# Side-chain changes in a minibinder against a Sphingomonadaceae phosphohydrolase

The site considered here, on a metal-dependent phosphohydrolase from Sphingomonadaceae, mixes two kinds of chemistry. Exposed nonpolar side chains lie among acidic and amide groups, spread over helices and a long loop. A binder must cover the former without depriving the latter of hydrogen-bonding partners. All structures and binding effects described here were computed, and none was measured.

Target sequence: MTIQLSDGIALLSGVMFDYARPSNTSFAIEDIARPLANNCRFAGHLPWHYSIAQHAVNVSMLVPRELAFTGLFHDTSEALTNDITTPLKQVIPGFKDLEVSIETEMARQFGFQFPLPPEVKYADLQMLKVEKELIKQDFSDWEVLHGVEDPRLDDLCLDPLNPDQAYQLFMERFYELAA

Starting binder sequence: RRRRRSRRSSRSAFSRRIGEAARGQYENSPLYLFLRRVLAAEGVDVEDMTFTELAIDYLEGRR

In silico complex, binder last:
């Protein structure tokens, strides 16, 4: 098998990821969790580190247990694309197709559901509502949140974690749900 | 006068420990201090509350 090196990046584990053919890469969970923990929500426009990994853990707490693993993995393509804002994605032809191809392959390898169930998408909006008010400190009206019910907060981790703490939080949840 | 819910949470022990370890990172941040000021003015005993506990009480009081 020959992989075109110009189409990929080296992952933390030392394997090459191929953007043109994601199925050429066998992912370790660490290849997902570490970049998610290192990268912030909202393209980093935040007063402290709030990672995609911490967001993923919180979303996994907002769905029924049988969907929690899928909730944890719902943003896994961002390990390879970063958190790209929706307006930017909309002006880049082919970006959404790339995201879908990556998420589809990760779902195959890790065993979560893709396309994402509606319950996971709704929990993501519920978490966005919390993050908007508390973390982003944005009090403007967001149309996407109209009609979204406030989530239960009891199981969420909202502390400002550094990247290593966010990585540990994600890995603990992953092992908890994989057992 | 509206009573604030306590900082009691069903968070896992691991999540709680990692949040306590993060205290040095947030304890002087403007948002943490804002949450403490607002909740204290509403009668909440904020002395030993973590950021997550303050955030939960704050958010639930706005519902």
């Amino acid at each position: 098998m020959t992989i075109q090196l110009s189409d990929g990046i080296a992952l933390l584990s030392g394997v090459m990821f191929d953007y043109a053919r994601p199925s050429n890469t066998s992912f370790a969970i660490e290849d997902i969790a570490r970049p998610l923990a290192n990268n912030c929500r909202f393209a980093g426009h935040l007063p402290w580190h709030y990672s995609i990994a911490q967001h993923a853990v919180n979303v996994s707490m907002l769905v029924p247990r049988e969907l929690a693993f899928t909730g944890l993995f719902h943003d896994t393509s961002e390990a390879l694309t970063n958190d790209i804002t929706t307006p930017l994605k909309q002006v880049i032809p082919g970006f959404k197709d790339l995201e879908v191809s990556i998420e589809t392959e990760m779902a195959r390898q890790f065993g979560f559901q893709f396309p994402l169930p509606p319950e996971v998408k709704y929990a993501d909006l519920q978490m966005l509502k919390v993050e908007k008010e508390l973390i982003k400190q944005d009090f403007s009206d967001w149309e996407v949140l109209h009609g979204v019910e406030d989530p239960r907060l009891d199981d969420l981790c909202l502390d400002p974690l550094n990247p290593d703490q966010a990585y540990q939080l994600f890995m603990e949840r992953f092992y908890e749900l994989a057992a | 006068r509206r009573r604030r819910r306590s900082r009691r949470s069903s968070r896992s022990a691991f999540s709680r420990r990692i949040g306590e370890a993060a205290r040095g990172q947030y304890e002087n941040s403007p948002l943490y201090l804002f949450l403490r000021r607002v909740l204290a003015a509403e009668g909440v005993d904020v002395e030993d509350m973590t950021f997550t506990e303050l955030a939960i009480d704050y958010l639930e009081g706005r519902r």

The 63-residue binder had three helices. Each design added a mutation to the baseline, meaning the best design so far, and was compared with it.

## Design 1: Y26Q

Binder Tyr26, in helix 1, rested against Pro160 in the target's long loop. Replacing it with glutamine gave a poorer predicted binder. Gln26 still touched Pro160 and added a hydrogen bond to target Asp159, but an amide probably covers a proline ring less well than an aromatic side chain does.

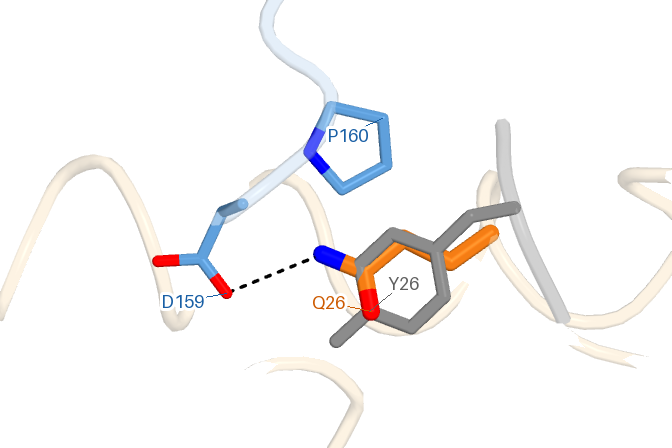
Y26Q beside target Asp159 and Pro160, with the old side chain in gray, the new one in orange and target residues in blue. Dashes in these pictures mark polar contacts in a single prediction; the description keeps to bonds found in a majority of the models.

## Design 2: Y58H

In helix 3, binder Tyr58 only grazed target Glu133. Histidine here was predicted to be harmful. His58 had no lasting target contact. Binder Arg62 gained a salt bridge to Glu133, but binder Arg11 lost its bridge to target Asp159, and binder Ala55 left target Leu158. These remote changes suggest an indirect effect.

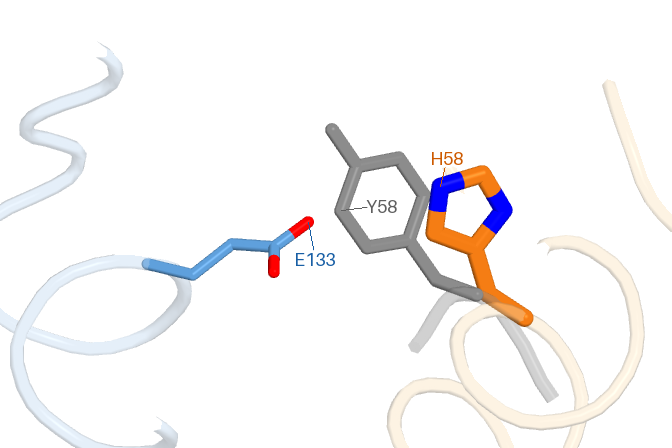
Y58H near target Glu133.

## Design 3: L59Y

Binder Leu59, also in helix 3, lay against target Glu133, Leu134 and Leu153. The tyrosine variant was a poorer predicted binder. Tyr59 kept those neighbors, reached target Val130 and hydrogen-bonded to target Asp150. However, binder Ala55 parted from target Leu158, and binder Arg63 lost its hydrogen bond to the target Pro151 backbone. The larger ring may have disturbed how the helix sat.

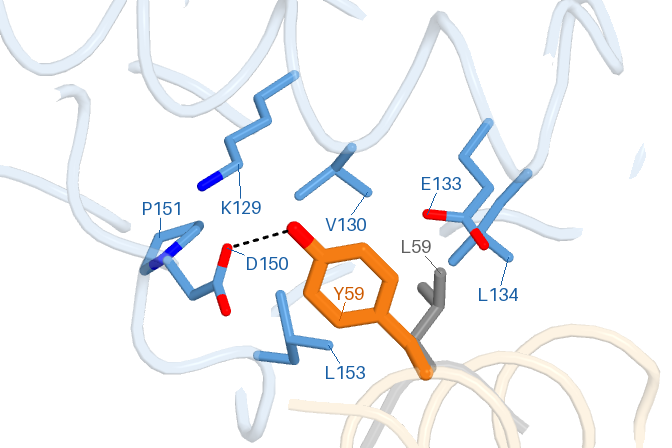
L59Y among target Val130, Glu133, Leu134, Asp150, Leu153 and their neighbors.

## Design 4: I56M

Binder Ile56 contacted target Leu153 from helix 3. A change to methionine was predicted to be harmful. Met56 extended to target Asp154, while contacts between binder Leu31 and target Trp48, and binder Ala55 and target Leu158, were among those lost. A compact, branched side chain may fit here better than a long, flexible one.

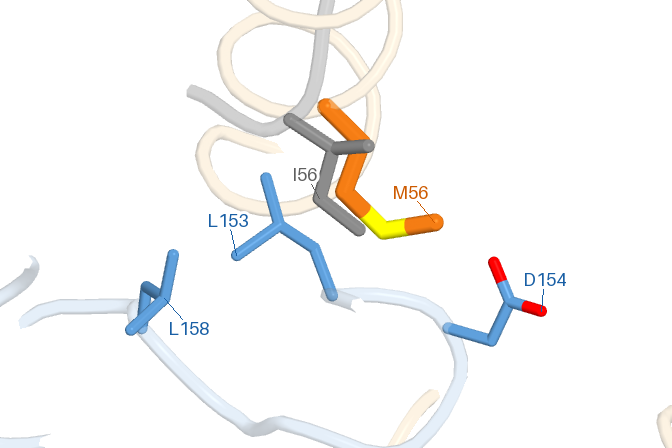
I56M with target Leu153, Asp154 and Leu158.

## Design 5: A22F

Binder Ala22, in helix 1, lightly touched target Pro160, Leu161 and Gln165. Phenylalanine made the design a far poorer predicted binder. The complex could not be modelled reliably, so no new contacts could be assigned. There was plausibly too little room for the ring.

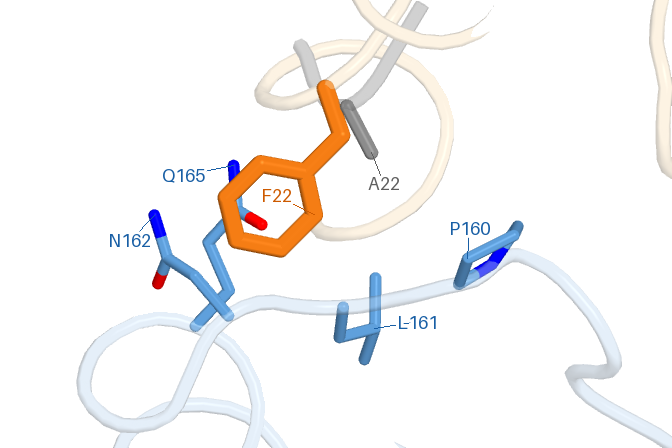
A22F laid onto the earlier design's pose, with target Pro160, Leu161, Asn162 and Gln165.

## Design 6: A22N

The same binder alanine, close to target Pro160, Leu161 and Gln165, became asparagine. This was predicted to be very harmful. Asn22 hydrogen-bonded to Gln165, but binder Gln25 lost its hydrogen bonds to target Asn162 and the Pro160 backbone, and binder Arg11 lost its salt bridge. Even a modest increase in size apparently disrupted neighboring interactions.

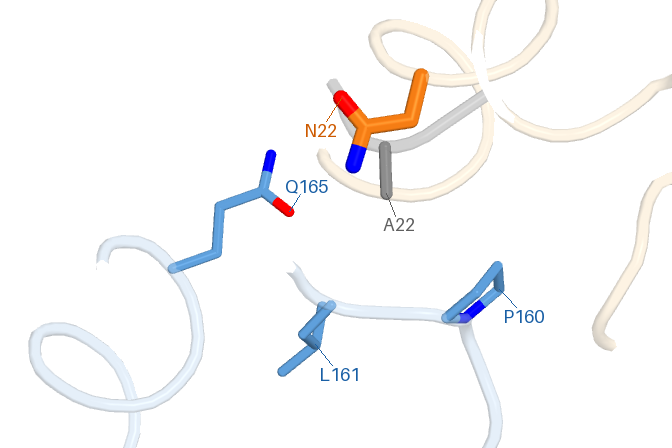
A22N facing target Pro160, Leu161 and Gln165.

## Design 7: S12P

Binder Ser12, in the loop before helix 1, had no persistent target contact. With proline, the design was a better predicted binder and became the baseline. Pro12 settled against target Met61. Binder Phe14 exchanged target Gln168 for Arg173, and binder Ile18 picked up Gln168. Proline likely contributed a nonpolar contact while stiffening the entry to the helix.

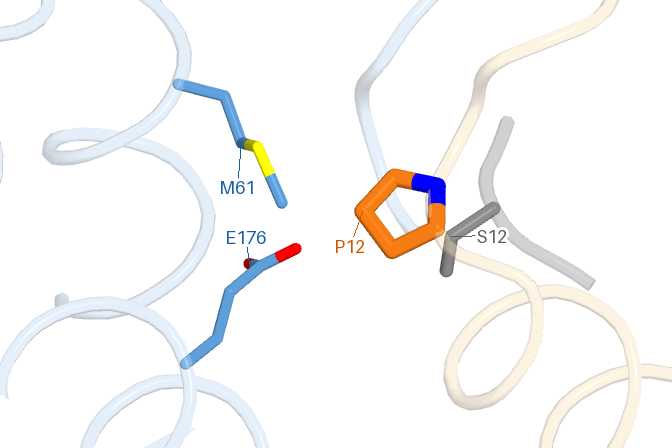
S12P with target Met61 and Glu176.

## Design 8: A22N

In the baseline carrying S12P, binder Ala22 still brushed target Pro160, Leu161 and Gln165. Substituting asparagine again produced a far poorer predicted binder. This time no dependable binding arrangement emerged, consistent with a shortage of space that the proline had not relieved.

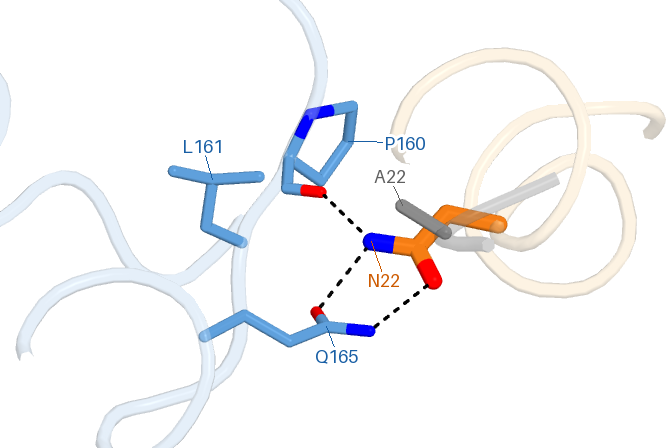
A22N near target Pro160, Leu161 and Gln165.

## Design 9: F14Y

Binder Phe14, in helix 1, lay across target Leu169, Glu172, Arg173 and Glu176. Tyrosine was predicted to be helpful and was carried forward with S12P. Tyr14 preserved the ring's contacts and added a hydrogen bond to Glu176. The hydroxyl probably helped because it met a carboxylate without displacing the ring.

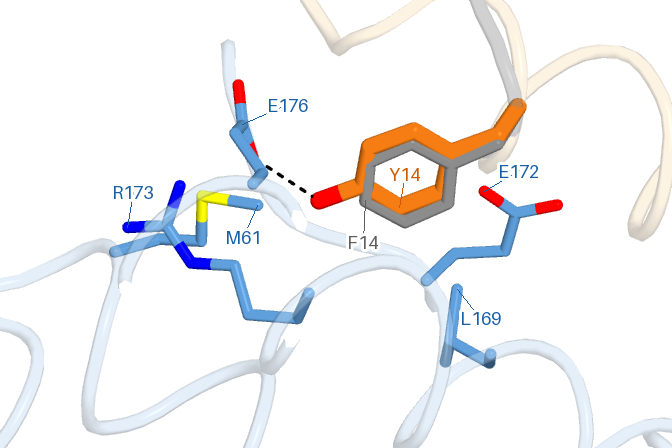
F14Y with target Met61, Leu169, Glu172, Arg173 and Glu176.

## Design 10: Y26Q

Binder Tyr26 now touched both Asp159 and Pro160 of the target. Its replacement by glutamine was again predicted to be harmful. Gln26 retained only Pro160, and the backbone of binder Thr52 lost a hydrogen bond to Asp159. Gains elsewhere, including binder Leu35 reaching target Leu134, apparently did not make up for the missing ring.

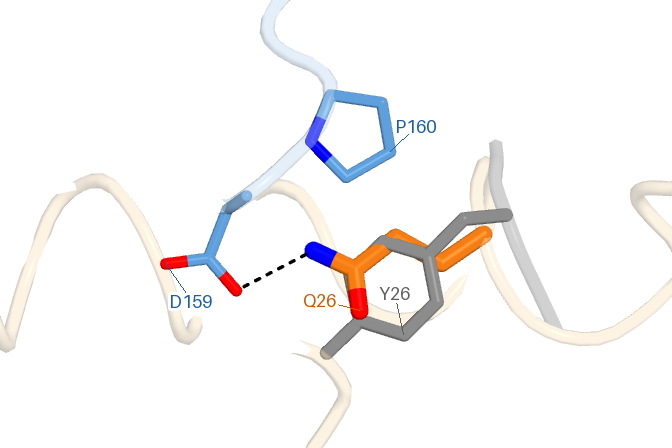
Y26Q alongside target Asp159 and Pro160.

## Design 11: R37E

Binder Arg37, in helix 2, made no sustained contact with the target. Reversing its charge with glutamate was predicted to be harmless but brought no gain, so the baseline stood. Glu37 also stayed clear, presumably too far from the target's acidic groups for its charge to matter.

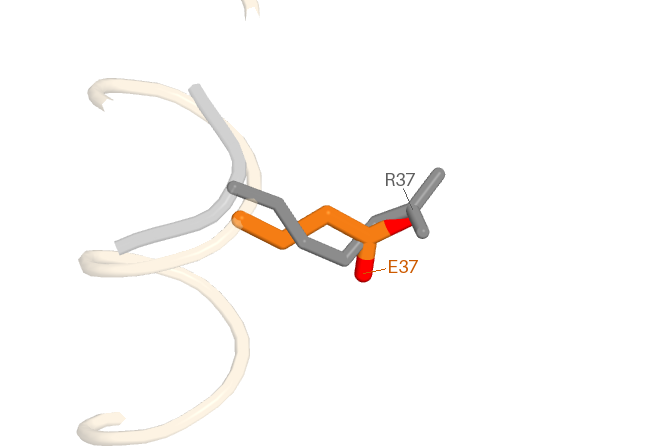
R37E, with no target residue close enough to be drawn.

## Design 12: N28P

Binder Asn28, in the loop between helices 1 and 2, likewise lacked a steady target partner. Proline yielded a poorer predicted binder. Pro28 found no partner either, so the contacts did not explain the result. Its restricted backbone may have been unsuited to this turn.

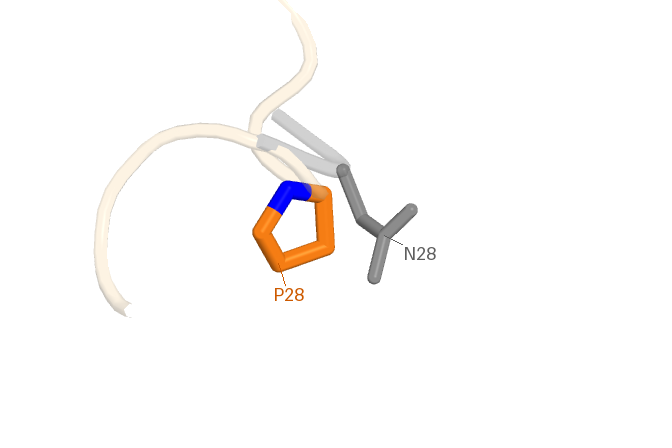
N28P, with no target residue within drawing range.

## Design 13: L31K

From helix 2, binder Leu31 leaned on target Trp48. The lysine variant was a better predicted binder, and L31K joined the baseline. Lys31 kept Trp48 and also contacted and hydrogen-bonded to target Gln137, while the backbone of binder Phe51 gained a hydrogen bond to target Asp159. Lysine likely suited this boundary because its hydrocarbon stem can cover tryptophan while its amine reaches an amide.

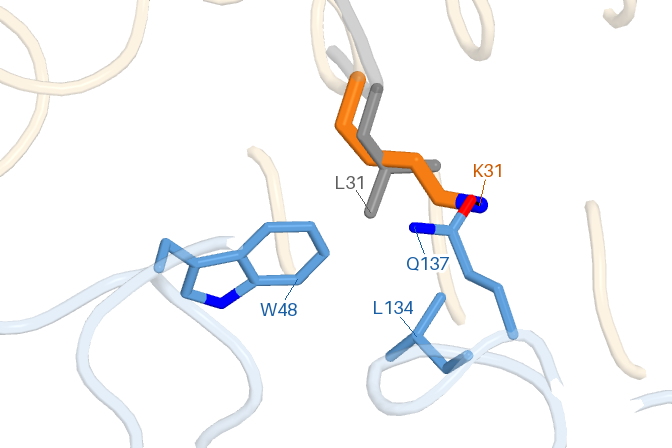
L31K with target Trp48, Leu134 and Gln137.

## Design 14: S15K

Binder Ser15, in helix 1, made only glancing contact with target Cys157 and Leu169. Lysine at this position was predicted to be harmful. Lys15 reached target Met61 and hydrogen-bonded to the target Asp155 backbone, but binder Ser10 and Arg11 lost their hydrogen bonds to the target Asp154 backbone. The long side chain may have dislodged the binder's N-terminal loop.

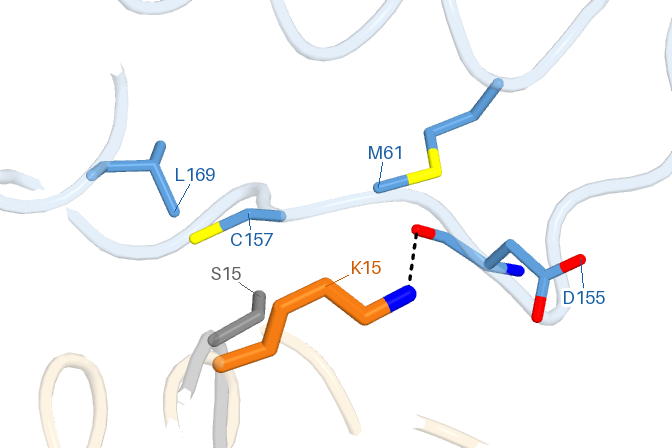
S15K among target Met61, Asp155, Cys157 and Leu169.

## Design 15: R62E

Binder Arg62, at the end of helix 3, was in marginal contact with target Glu133. Exchanging it for glutamate led to a poorer predicted binder. Glu62 placed a negative charge near Glu133, making repulsion the likely cause. Binder Ser10 also lost its hydrogen bonds to target Asp154 and Asp155.

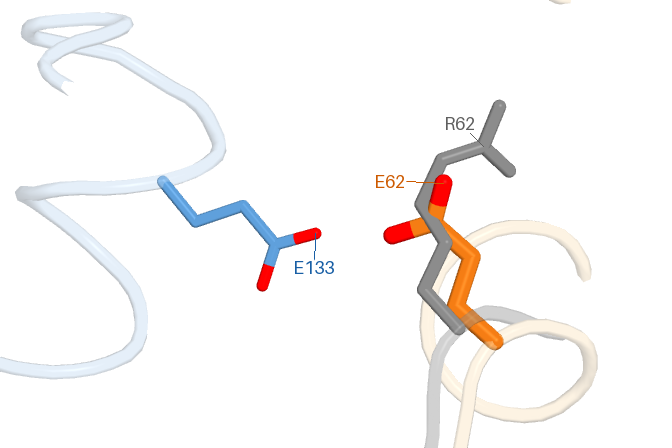
R62E near target Glu133.

## Design 16: A22L

Binder Ala22, still just touching target Pro160, Leu161 and Gln165, was changed to leucine. The mutation was predicted to be very harmful. Leu22 contacted target Asp159 and Gln165, while binder Ser10 lost its hydrogen bonds to the target loop. Aromatic, polar and aliphatic replacements had all fared badly here, pointing to size as the shared problem.

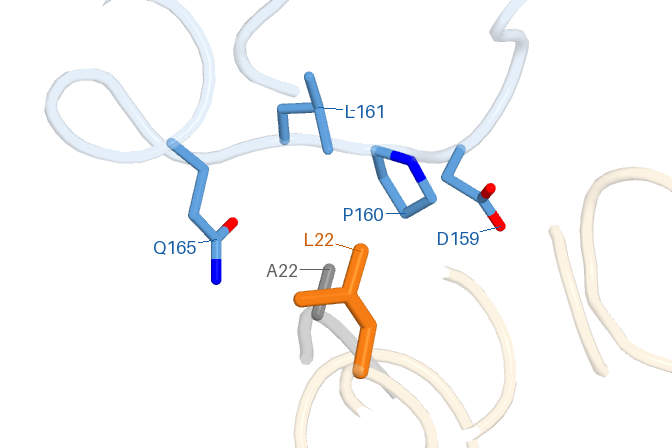
A22L with target Asp159, Pro160, Leu161 and Gln165.

## Design 17: Q25A

Binder Gln25, in helix 1, lay against target Asn162 and hydrogen-bonded to both Asn162 and Gln165. Shortening it to alanine left a far poorer predicted binder. Ala25 touched only target Pro160, and the loss of the amide's hydrogen bonds was the likely cause. Binder Ser10 again lost its bonds, although their disappearance after such different mutations suggested an easily disturbed loop.

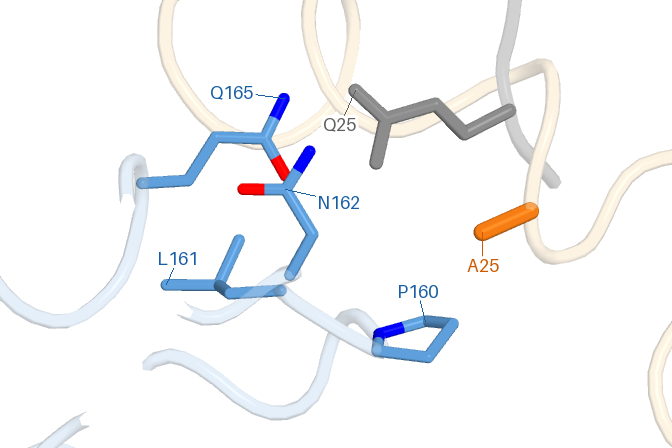
Q25A with target Pro160, Leu161, Asn162 and Gln165.

## Design 18: R7K

Binder Arg7, in the N-terminal loop, formed a salt bridge with target Asp154. Lysine was predicted to be harmless, with no advantage, and was not adopted. Lys7 held no regular target contact, suggesting that this bridge contributed little.

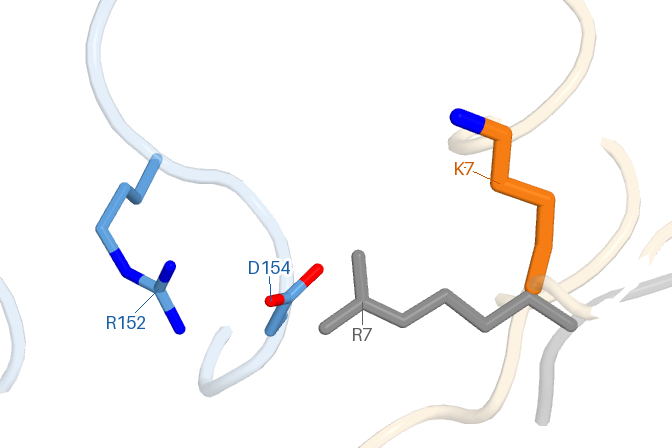
R7K near target Arg152 and Asp154.

## The final design

The best design overall was design 13, carrying S12P, F14Y and L31K. It was a far better predicted binder than the starting design, and its interface was modelled with confidence.

Final binder sequence: RRRRRSRRSSRPAYSRRIGEAARGQYENSPKYLFLRRVLAAEGVDVEDMTFTELAIDYLEGRR

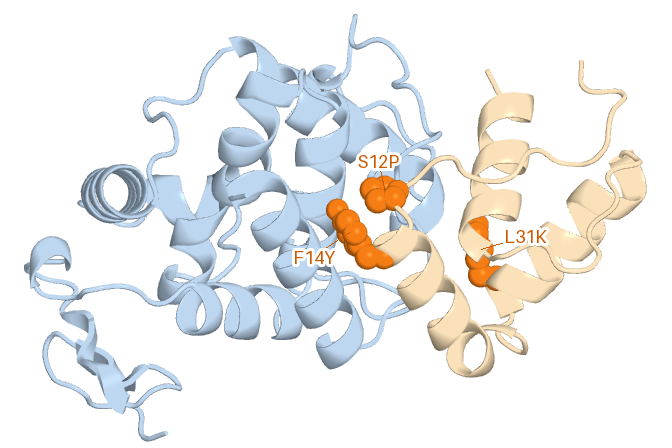
The final complex, with the target in pale blue, the binder in pale orange and side chains that differ from the start as orange spheres.

## What the predictions favor

Along binder helix 1 and its approach, the predictions favor proline at 12 against target Met61 and tyrosine at 14 to reach target Glu176. Position 15 favors serine over lysine, and position 22 strongly favors alanine over the larger residues tried. Binder Gln25 supplies an amide for target Asn162 and Gln165, and Tyr26 an aromatic face for target Pro160. In helix 2, lysine at 31 serves both target Trp48 and Gln137.

In binder helix 3, the predictions favor aliphatic Ile56 and Leu59 against target Leu153, and retaining Tyr58. Binder Phe51, Thr52 and Ala55 engaged the target around Leu158 and Asp159, Ile18 covered target Leu169, and Ser10, Arg11 and Arg63 met target aspartates. These positions were never mutated, so their importance rests on modelled contacts alone.

Changes to avoid include glutamate at binder position 62, beside target Glu133, and proline at 28. Positions 7 and 37 tolerated the substitutions tried. New contacts often accompanied a poorer prediction when others were lost, so the predictions favor side chains that add an interaction while leaving the surrounding fit largely intact.